User: A histidine stands out at this site, on a helix surrounded by loops. The target is a bacterial sulfocyanin-like C-terminal domain-containing protein, and the binder is a 94-residue helical minibinder.

Target: MSQCRSVPLLVVLPLLAGTPAAAQSAGAAERTSWLTADSAARTATITLEVTNPPGSPSAQLNGYREGAVQIVVPLRWTLGWDWRSADSAAKHSLVLMAEREKLPTEGGRPAFTNAMSRGVTTGLAGGQSDRTTFETEEAGWFWLLCGVPGHALAGEWIGLRVDPEATTAGVKLKGRKGGE

Starting binder: QDLAYLRQYLNDPEGAEEFFRRLRQEAKDDDSRYTRDQLNGIFLAFAERAIRNNKDKEFRRVIRRNLERIRKEAADSPSLREVADDELAYLDRQ

Backbone model:
Amino acid sequence: MSQCRSVPLLVVLPLLAGTPAAAQSAGAAERTSWLTADSAARTATITLEVTNPPGSPSAQLNGYREGAVQIVVPLRWTLGWDWRSADSAAKHSLVLMAEREKLPTEGGRPAFTNAMSRGVTTGLAGGQSDRTTFETEEAGWFWLLCGVPGHALAGEWIGLRVDPEATTAGVKLKGRKGGE
Amino acid sequence: QDLAYLRQYLNDPEGAEEFFRRLRQEAKDDDSRYTRDQLNGIFLAFAERAIRNNKDKEFRRVIRRNLERIRKEAADSPSLREVADDELAYLDRQ
């Protein structure tokens, strides 16, 4: 009997907000292999893979869930994604939505035109992929989330910030892979 | 995250049904953590994993009953209804 029936203890892991000089801290946007940027062209591409490890409360985007990573992109760039699902057990989608007080039940209107995959609420099957591009027209905070009902609430989302002061794209770690 | 709790119930269909019943009752309170639509979405996510990993007939009957309830309650939410219909169709093919 490996299941625990107790009320979950919410363990808030401290964000690794390091010293200002630490390049590994959550305070500075960093390069990563799955985000390419061309500042001269003002373009960026996010390569995303959905996985659903048996021990995870939700599916994950590049191993992240519950906003554990935040993508930072400049204002007025062309941003796009190459998204695929490696989860054969459930359907998934991707939509960029403006951050609100609460995560949505399901995917809705994308924050920018074209900032959504096919099948936002019904999902795409494992092995399927989706590609789109869109303009970062407004600064602010956003979610990249799965729009299939219940998936974002379970934790299938990461953060995105359109930062008017940014000169290139990068990522900030807000938590640990697989965690919150 | 209530989905983490739901893994305890993958082999306990009556436990899962009672857990969701209590959550739906709590959703009627002003300080509820979840709306009815949010709870229905969470159940749909649970059911996706559950029906693909557990073929017990009684377990699947409990899941089917709740999928049919969600389809009925989702009169104003075509997406919840469509996902519920997809999951019911999966069960029908088994």
């Amino acid at each position: 009997m490996s299941q625990c029936r107790s009320v979950p203890l919410l363990v808030v892991l401290p964000l690794l907000a390091g010293t200002p000089a630490a390049a590994q801290s959550a305070g500075a946007a960093e390069r990563t292999s799955w985000l390419t940027a061309d500042s001269a062209a003002r373009t960026a591409t996010i390569t995303l893979e959905v996985t659903n490890p048996p021990g995870s409360p939700s599916a994950q985007l590049n191993g992240y869930r519950e906003g554990a990573v935040q993508i930072v992109v400049p204002l007025r760039w062309t941003l796009g994604w190459d998204w695929r699902s490696a989860d054969s057990a459930a359907k998934h989608s991707l939509v960029l939505m403006a951050e609100r007080e609460k995560l949505p039940t399901e995917g809705g209107r994308p924050a920018f035109t074209n900032a959504m995959s096919r099948g936002v609420t019904t999902g795409l099957a494992g092995g399927q992929s989706d590609r789109t591009t869109f303009e970062t027209e407004e600064a602010g905070w956003f979610w990249l989330l799965c729009g299939v009902p219940g998936h974002a609430l379970a934790g299938e989302w990461i953060g995105l910030r359109v930062d008017p002061e940014a000169t290139t794209a990068g990522v900030k770690l807000k938590g640990r892979k697989g965690g919150e | 995250q209530d989905l983490a709790y739901l893994r305890q119930y993958l082999n306990d269909p009556e436990g899962a049904e009672e857990f969701f019943r209590r959550l739906r009752q709590e959703a009627k309170d002003d300080d509820s953590r979840y709306t009815r639509d949010q709870l229905n979405g969470i159940f749909l996510a649970f059911a996706e994993r559950a029906i693909r990993n557990n073929k017990d007939k009684e377990f699947r009957r409990v899941i089917r009953r709740n999928l049919e309830r969600i389809r009925k309650e989702a009169a104003d939410s075509p997406s919840l209804r469509e996902v519920a219909d997809d999951e019911l169709a999966y069960l029908d093919r088994q």

How do they meet?

Advisor: Every structure and outcome here is computed, and no binding has been measured. The histidine, target H151, hydrogen-bonds to binder E48 on helix 3, which also lies against target A89, A90, G150 and L153. Binder helix 1 reaches target P57, and helix 5 meets target E106 and P149. Each trial modifies the best design so far, the parent.

User: What does G41->M do in binder helix 3?

Advisor: It is predicted to bind worse. The glycine grazes target P149 and G150, and with methionine no reliable pose emerges. A long side chain probably lacks room there.

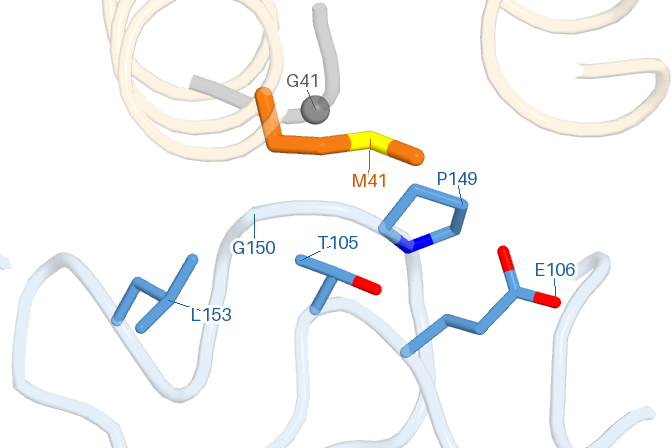
G41->M near target P149 and G150, with the old side chain gray, the new one orange and target residues blue. Each close-up shows one of several predicted models, with close polar atoms joined by dashes; only those that persist from model to model count as bonds in the text.

User: And R7->Y, in helix 1?

Advisor: The predicted effect is positive. Arginine hydrogen-bonds to the backbone of target P54 and S56 and rests on S56 and P57. Tyrosine gives up those bonds and lies against G55 and P57, where a flat ring plausibly suits the glycine and proline surface. Y7 joins the parent.

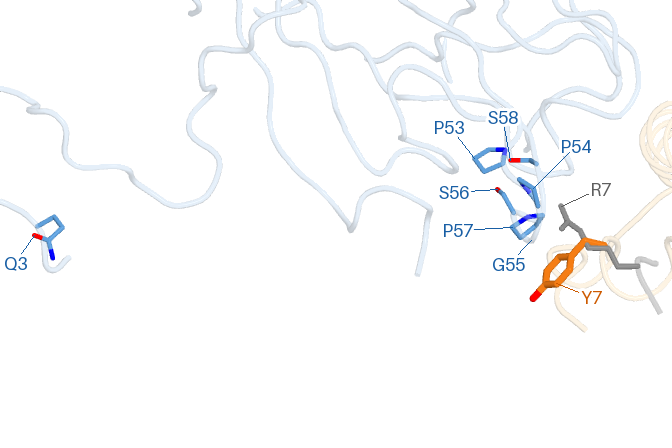
R7->Y beside the target loop from P53 to S58.

User: What about S79->Y, in helix 5?

Advisor: That is predicted to bind far worse. Serine hydrogen-bonds to target E106 and contacts T121, while the tyrosine variant has no dependable placement. The much larger ring may disturb the fit.

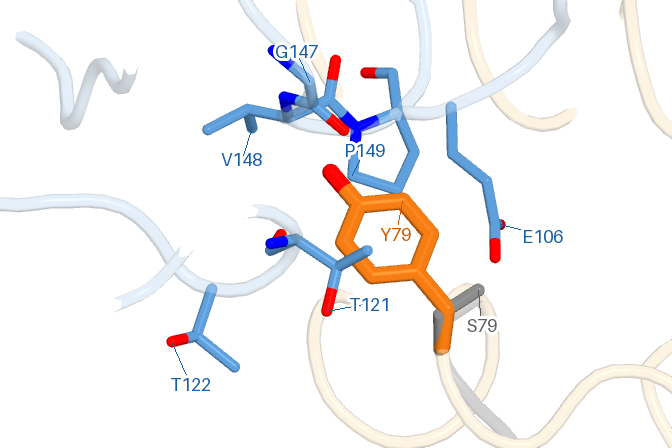
S79->Y laid onto the parent's pose, near target E106, T121 and P149.

User: How does D37->S fare?

Advisor: It is predicted to be harmless, without a gain. Both side chains merely brush target T105, so the charge seems to matter little. D37 stays.

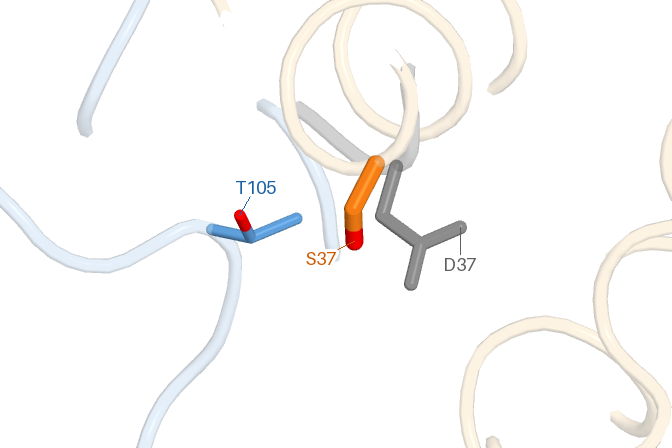
D37->S near target T105.

User: Take I42->L together with D86->E.

Advisor: The pair is predicted to be helpful. In helix 3, isoleucine contacts target L153, whereas leucine, branching farther out, contacts A154. In helix 5, aspartate has no lasting partner, but the longer glutamate forms a salt bridge with target K91. Either change could be responsible, and both are kept.

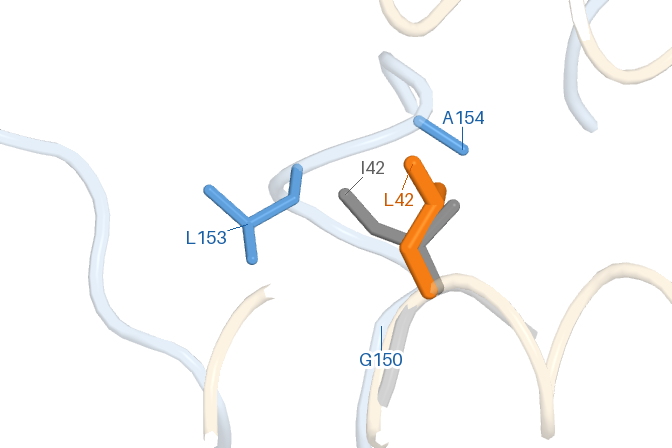
I42->L near target G150, L153 and A154.

User: What happens with G41->A?

Advisor: This design is predicted to bind better. Glycine only skims target T105, P149 and G150, while alanine settles against P149. A methyl group probably fills a gap too small for methionine, and may steady the helix. A41 is carried forward.

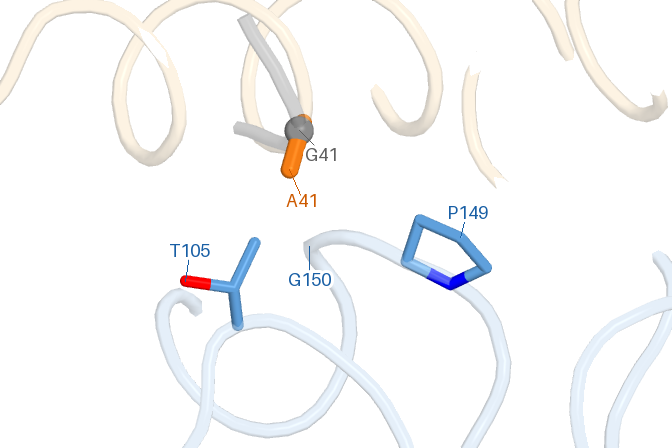
G41->A near target T105, P149 and G150.

User: And L42->F?

Advisor: It is inferior by the score. In this parent, leucine touches both target L153 and A154, but phenylalanine holds only A154. The rigid ring may fit this hydrophobic patch less well.

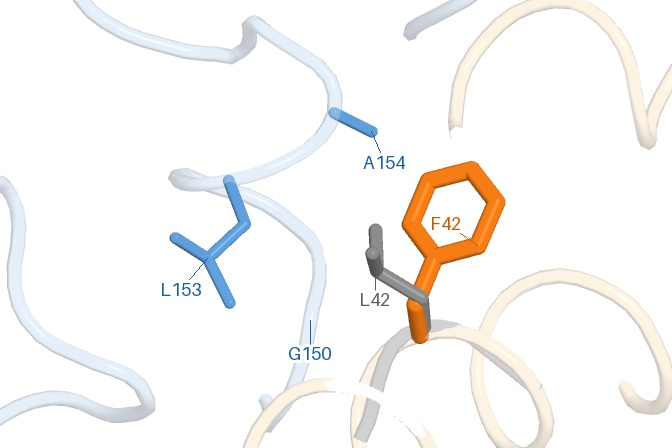
L42->F near target L153 and A154.

User: What does N53->Q do?

Advisor: The predicted effect is neutral. Either amide sits at the fringe of target A89, and the extra length finds no new partner. N53 remains.

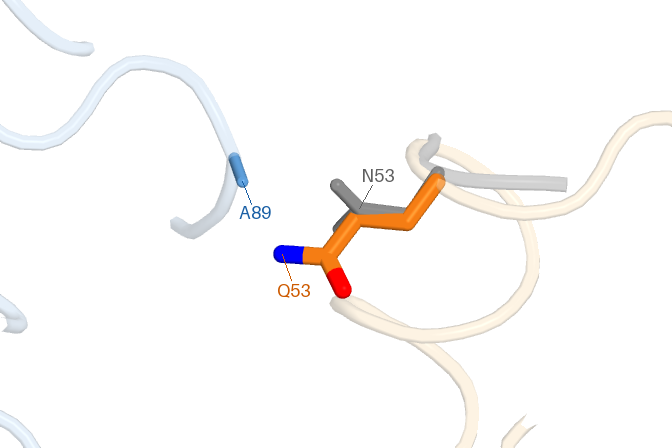
N53->Q near target A89.

User: How about S77->H, S79->A and V83->A together?

Advisor: The combination is superior by the score. Binder loop residue 77 goes from hardly touching target E106 to lying against it with a hydrogen bond. A79 contacts E106 but loses serine's bond and its T121 contact, so histidine appears to take over the bonding. A83 meets target P149, as valine does. Elsewhere, binder A41 shifts from P149 to T105, and binder E82 leaves T122. All three changes enter the parent, with no way to divide the credit.

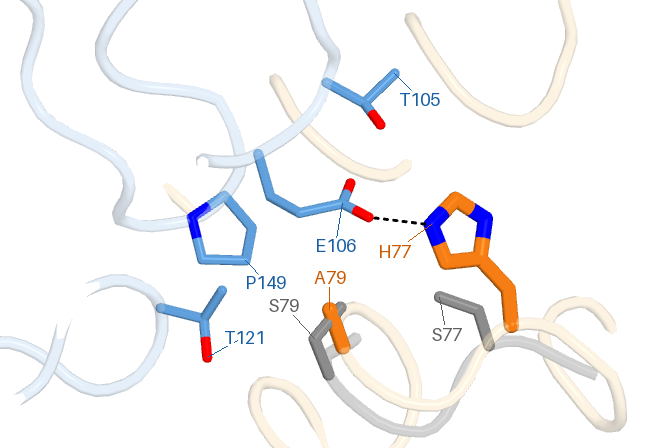
S77->H and S79->A near target E106, T121 and P149.

User: What about L42->F, E48->Q and L80->A?

Advisor: Together they are predicted to be harmful. F42 retains target L153 and A154 here. Q48 preserves glutamate's contact with A90 and its hydrogen bonds to H151 and the K91 backbone, but lacks the charge. A80 scarcely reaches P149, which leucine covers. Binder A79 gains T121, while binder R49 loses A89 and its salt bridge with D87. Thinner packing on P149 may contribute, though F42 is already unfavorable alone.

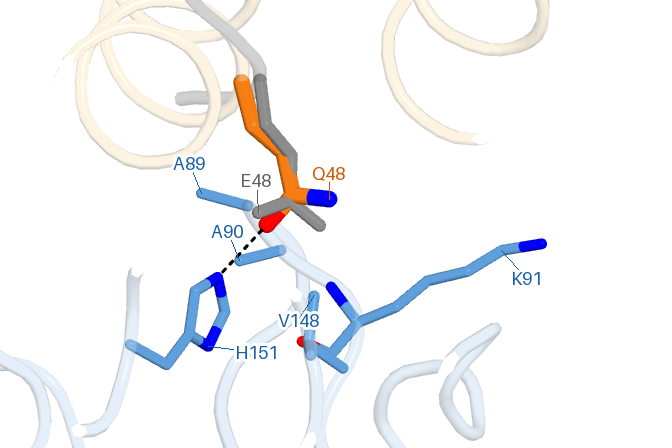
E48->Q near target A90, K91 and H151.

User: And A45->S with R93->S?

Advisor: They are predicted to bind about as well as the parent, which stays. Serine is small enough to sit on target G150 as alanine does, and position 93 has no stable contact either way. Binder R49 slips off A89 at no evident cost.

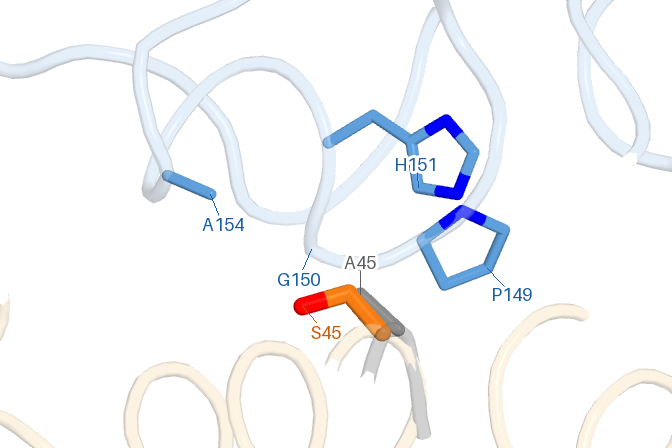
A45->S near target G150 and H151.

User: What comes of L42->N, E48->V and R52->Q?

Advisor: The predicted effect is strongly negative, and no convincing pose forms. Asparagine puts a polar group where leucine meets target L153 and A154. Valine cannot make glutamate's hydrogen bonds to H151 and K91, and glutamine shortens the side chain resting on A89. Any of these could contribute.

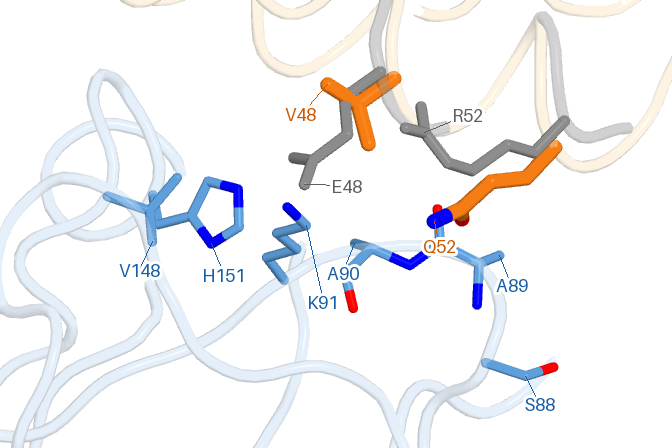
E48->V and R52->Q laid onto the parent's pose, near target A89, K91 and H151.

User: How do A4->G and A45->S compare with the parent?

Advisor: They are about level by the score, and neither is kept. Position 4 is only marginally in touch with target P57 before and after, and serine again fits against G150.

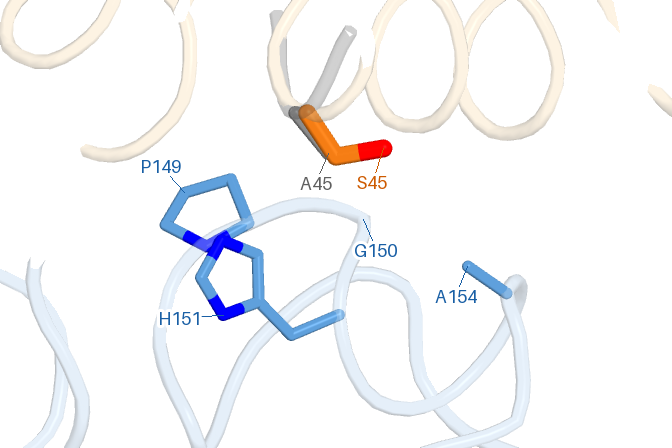
A45->S near target P149, G150 and A154.

User: Consider R60->H and R64->L in helix 4, with D85->Q in helix 5.

Advisor: These are predicted to be harmless but bring no benefit, so the parent stands. None of these positions engages the target consistently. Binder R49 trades target D87 and A89 for a hydrogen bond to the S56 backbone, suggesting that its salt bridge is replaceable.

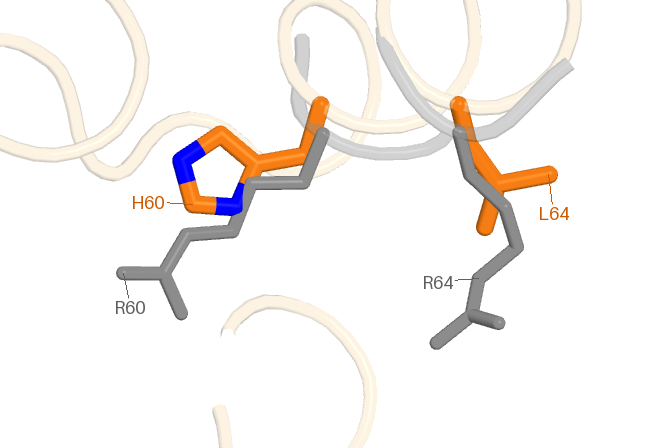
R60->H and R64->L, with no target residue close enough to draw.

User: And N66->I, also in helix 4?

Advisor: Predicted binding is essentially unchanged, and N66 stays. Neither residue holds a target contact. Binder R49 again leaves D87 and A89, now hydrogen-bonding to N52 and the S56 backbone, a shift the contacts at 66 do not explain.

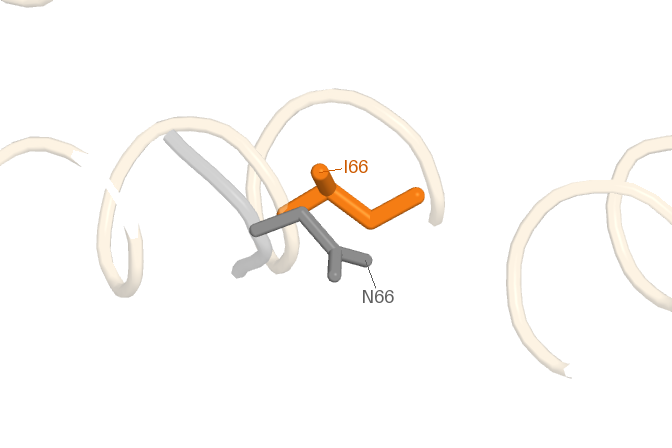
N66->I, with no target residue close enough to draw.

User: What about L44->F, E48->S and A79->Y?

Advisor: This variant is predicted to bind much worse. F44 presses on target P149, which leucine only brushes, and Y79 adds T121 to the E106 contact, so tyrosine can be accommodated here. S48, however, loses A90 and the bonds to H151 and K91, just grazing A89. Binder A41 loses T105, and binder R49 exchanges D87 and A89 for a hydrogen bond to N52. The lost glutamate bonds are a plausible cause, but Y79 also fares badly alone in an earlier parent.

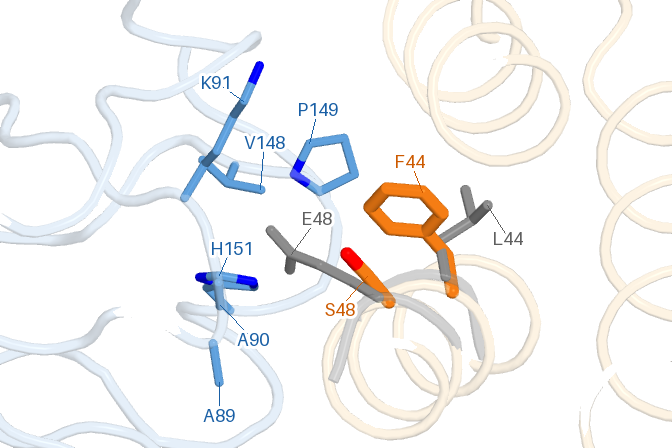
E48->S and L44->F near target K91, P149 and H151.

User: Which design is best overall, and what does this target want?

Advisor: The best combines R7->Y, G41->A, I42->L, S77->H, S79->A, V83->A and D86->E. It has a confidently modelled interface and is predicted to bind far better than the start.

Final binder: QDLAYLYQYLNDPEGAEEFFRRLRQEAKDDDSRYTRDQLNALFLAFAERAIRNNKDKEFRRVIRRNLERIRKEAADHPALREAADEELAYLDRQ

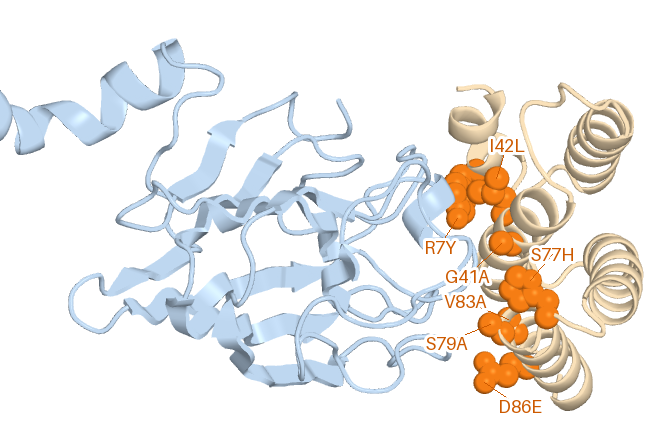
The final complex, with the target pale blue, the binder pale orange and the changed side chains as orange spheres.

The predictions favor an aromatic ring at binder position 7 against target P57, alanine at 41 near T105 and P149, leucine at 42 on L153 and A154, and a small residue at 45 over G150. Binder Q38, R49 and R52 complete the helix 3 face.

With support only from combined changes, they also favor glutamate at 48 bonding to target H151 and the K91 backbone, H77 and A79 at target E106, and L80 and A83 on target P149. Binder E86 is less certain, since its salt bridge is absent from the final interface.

They disfavor methionine at 41, phenylalanine at 42, tyrosine at 79 and, more tentatively, side chains at 48 that cannot reach and hydrogen-bond to target H151.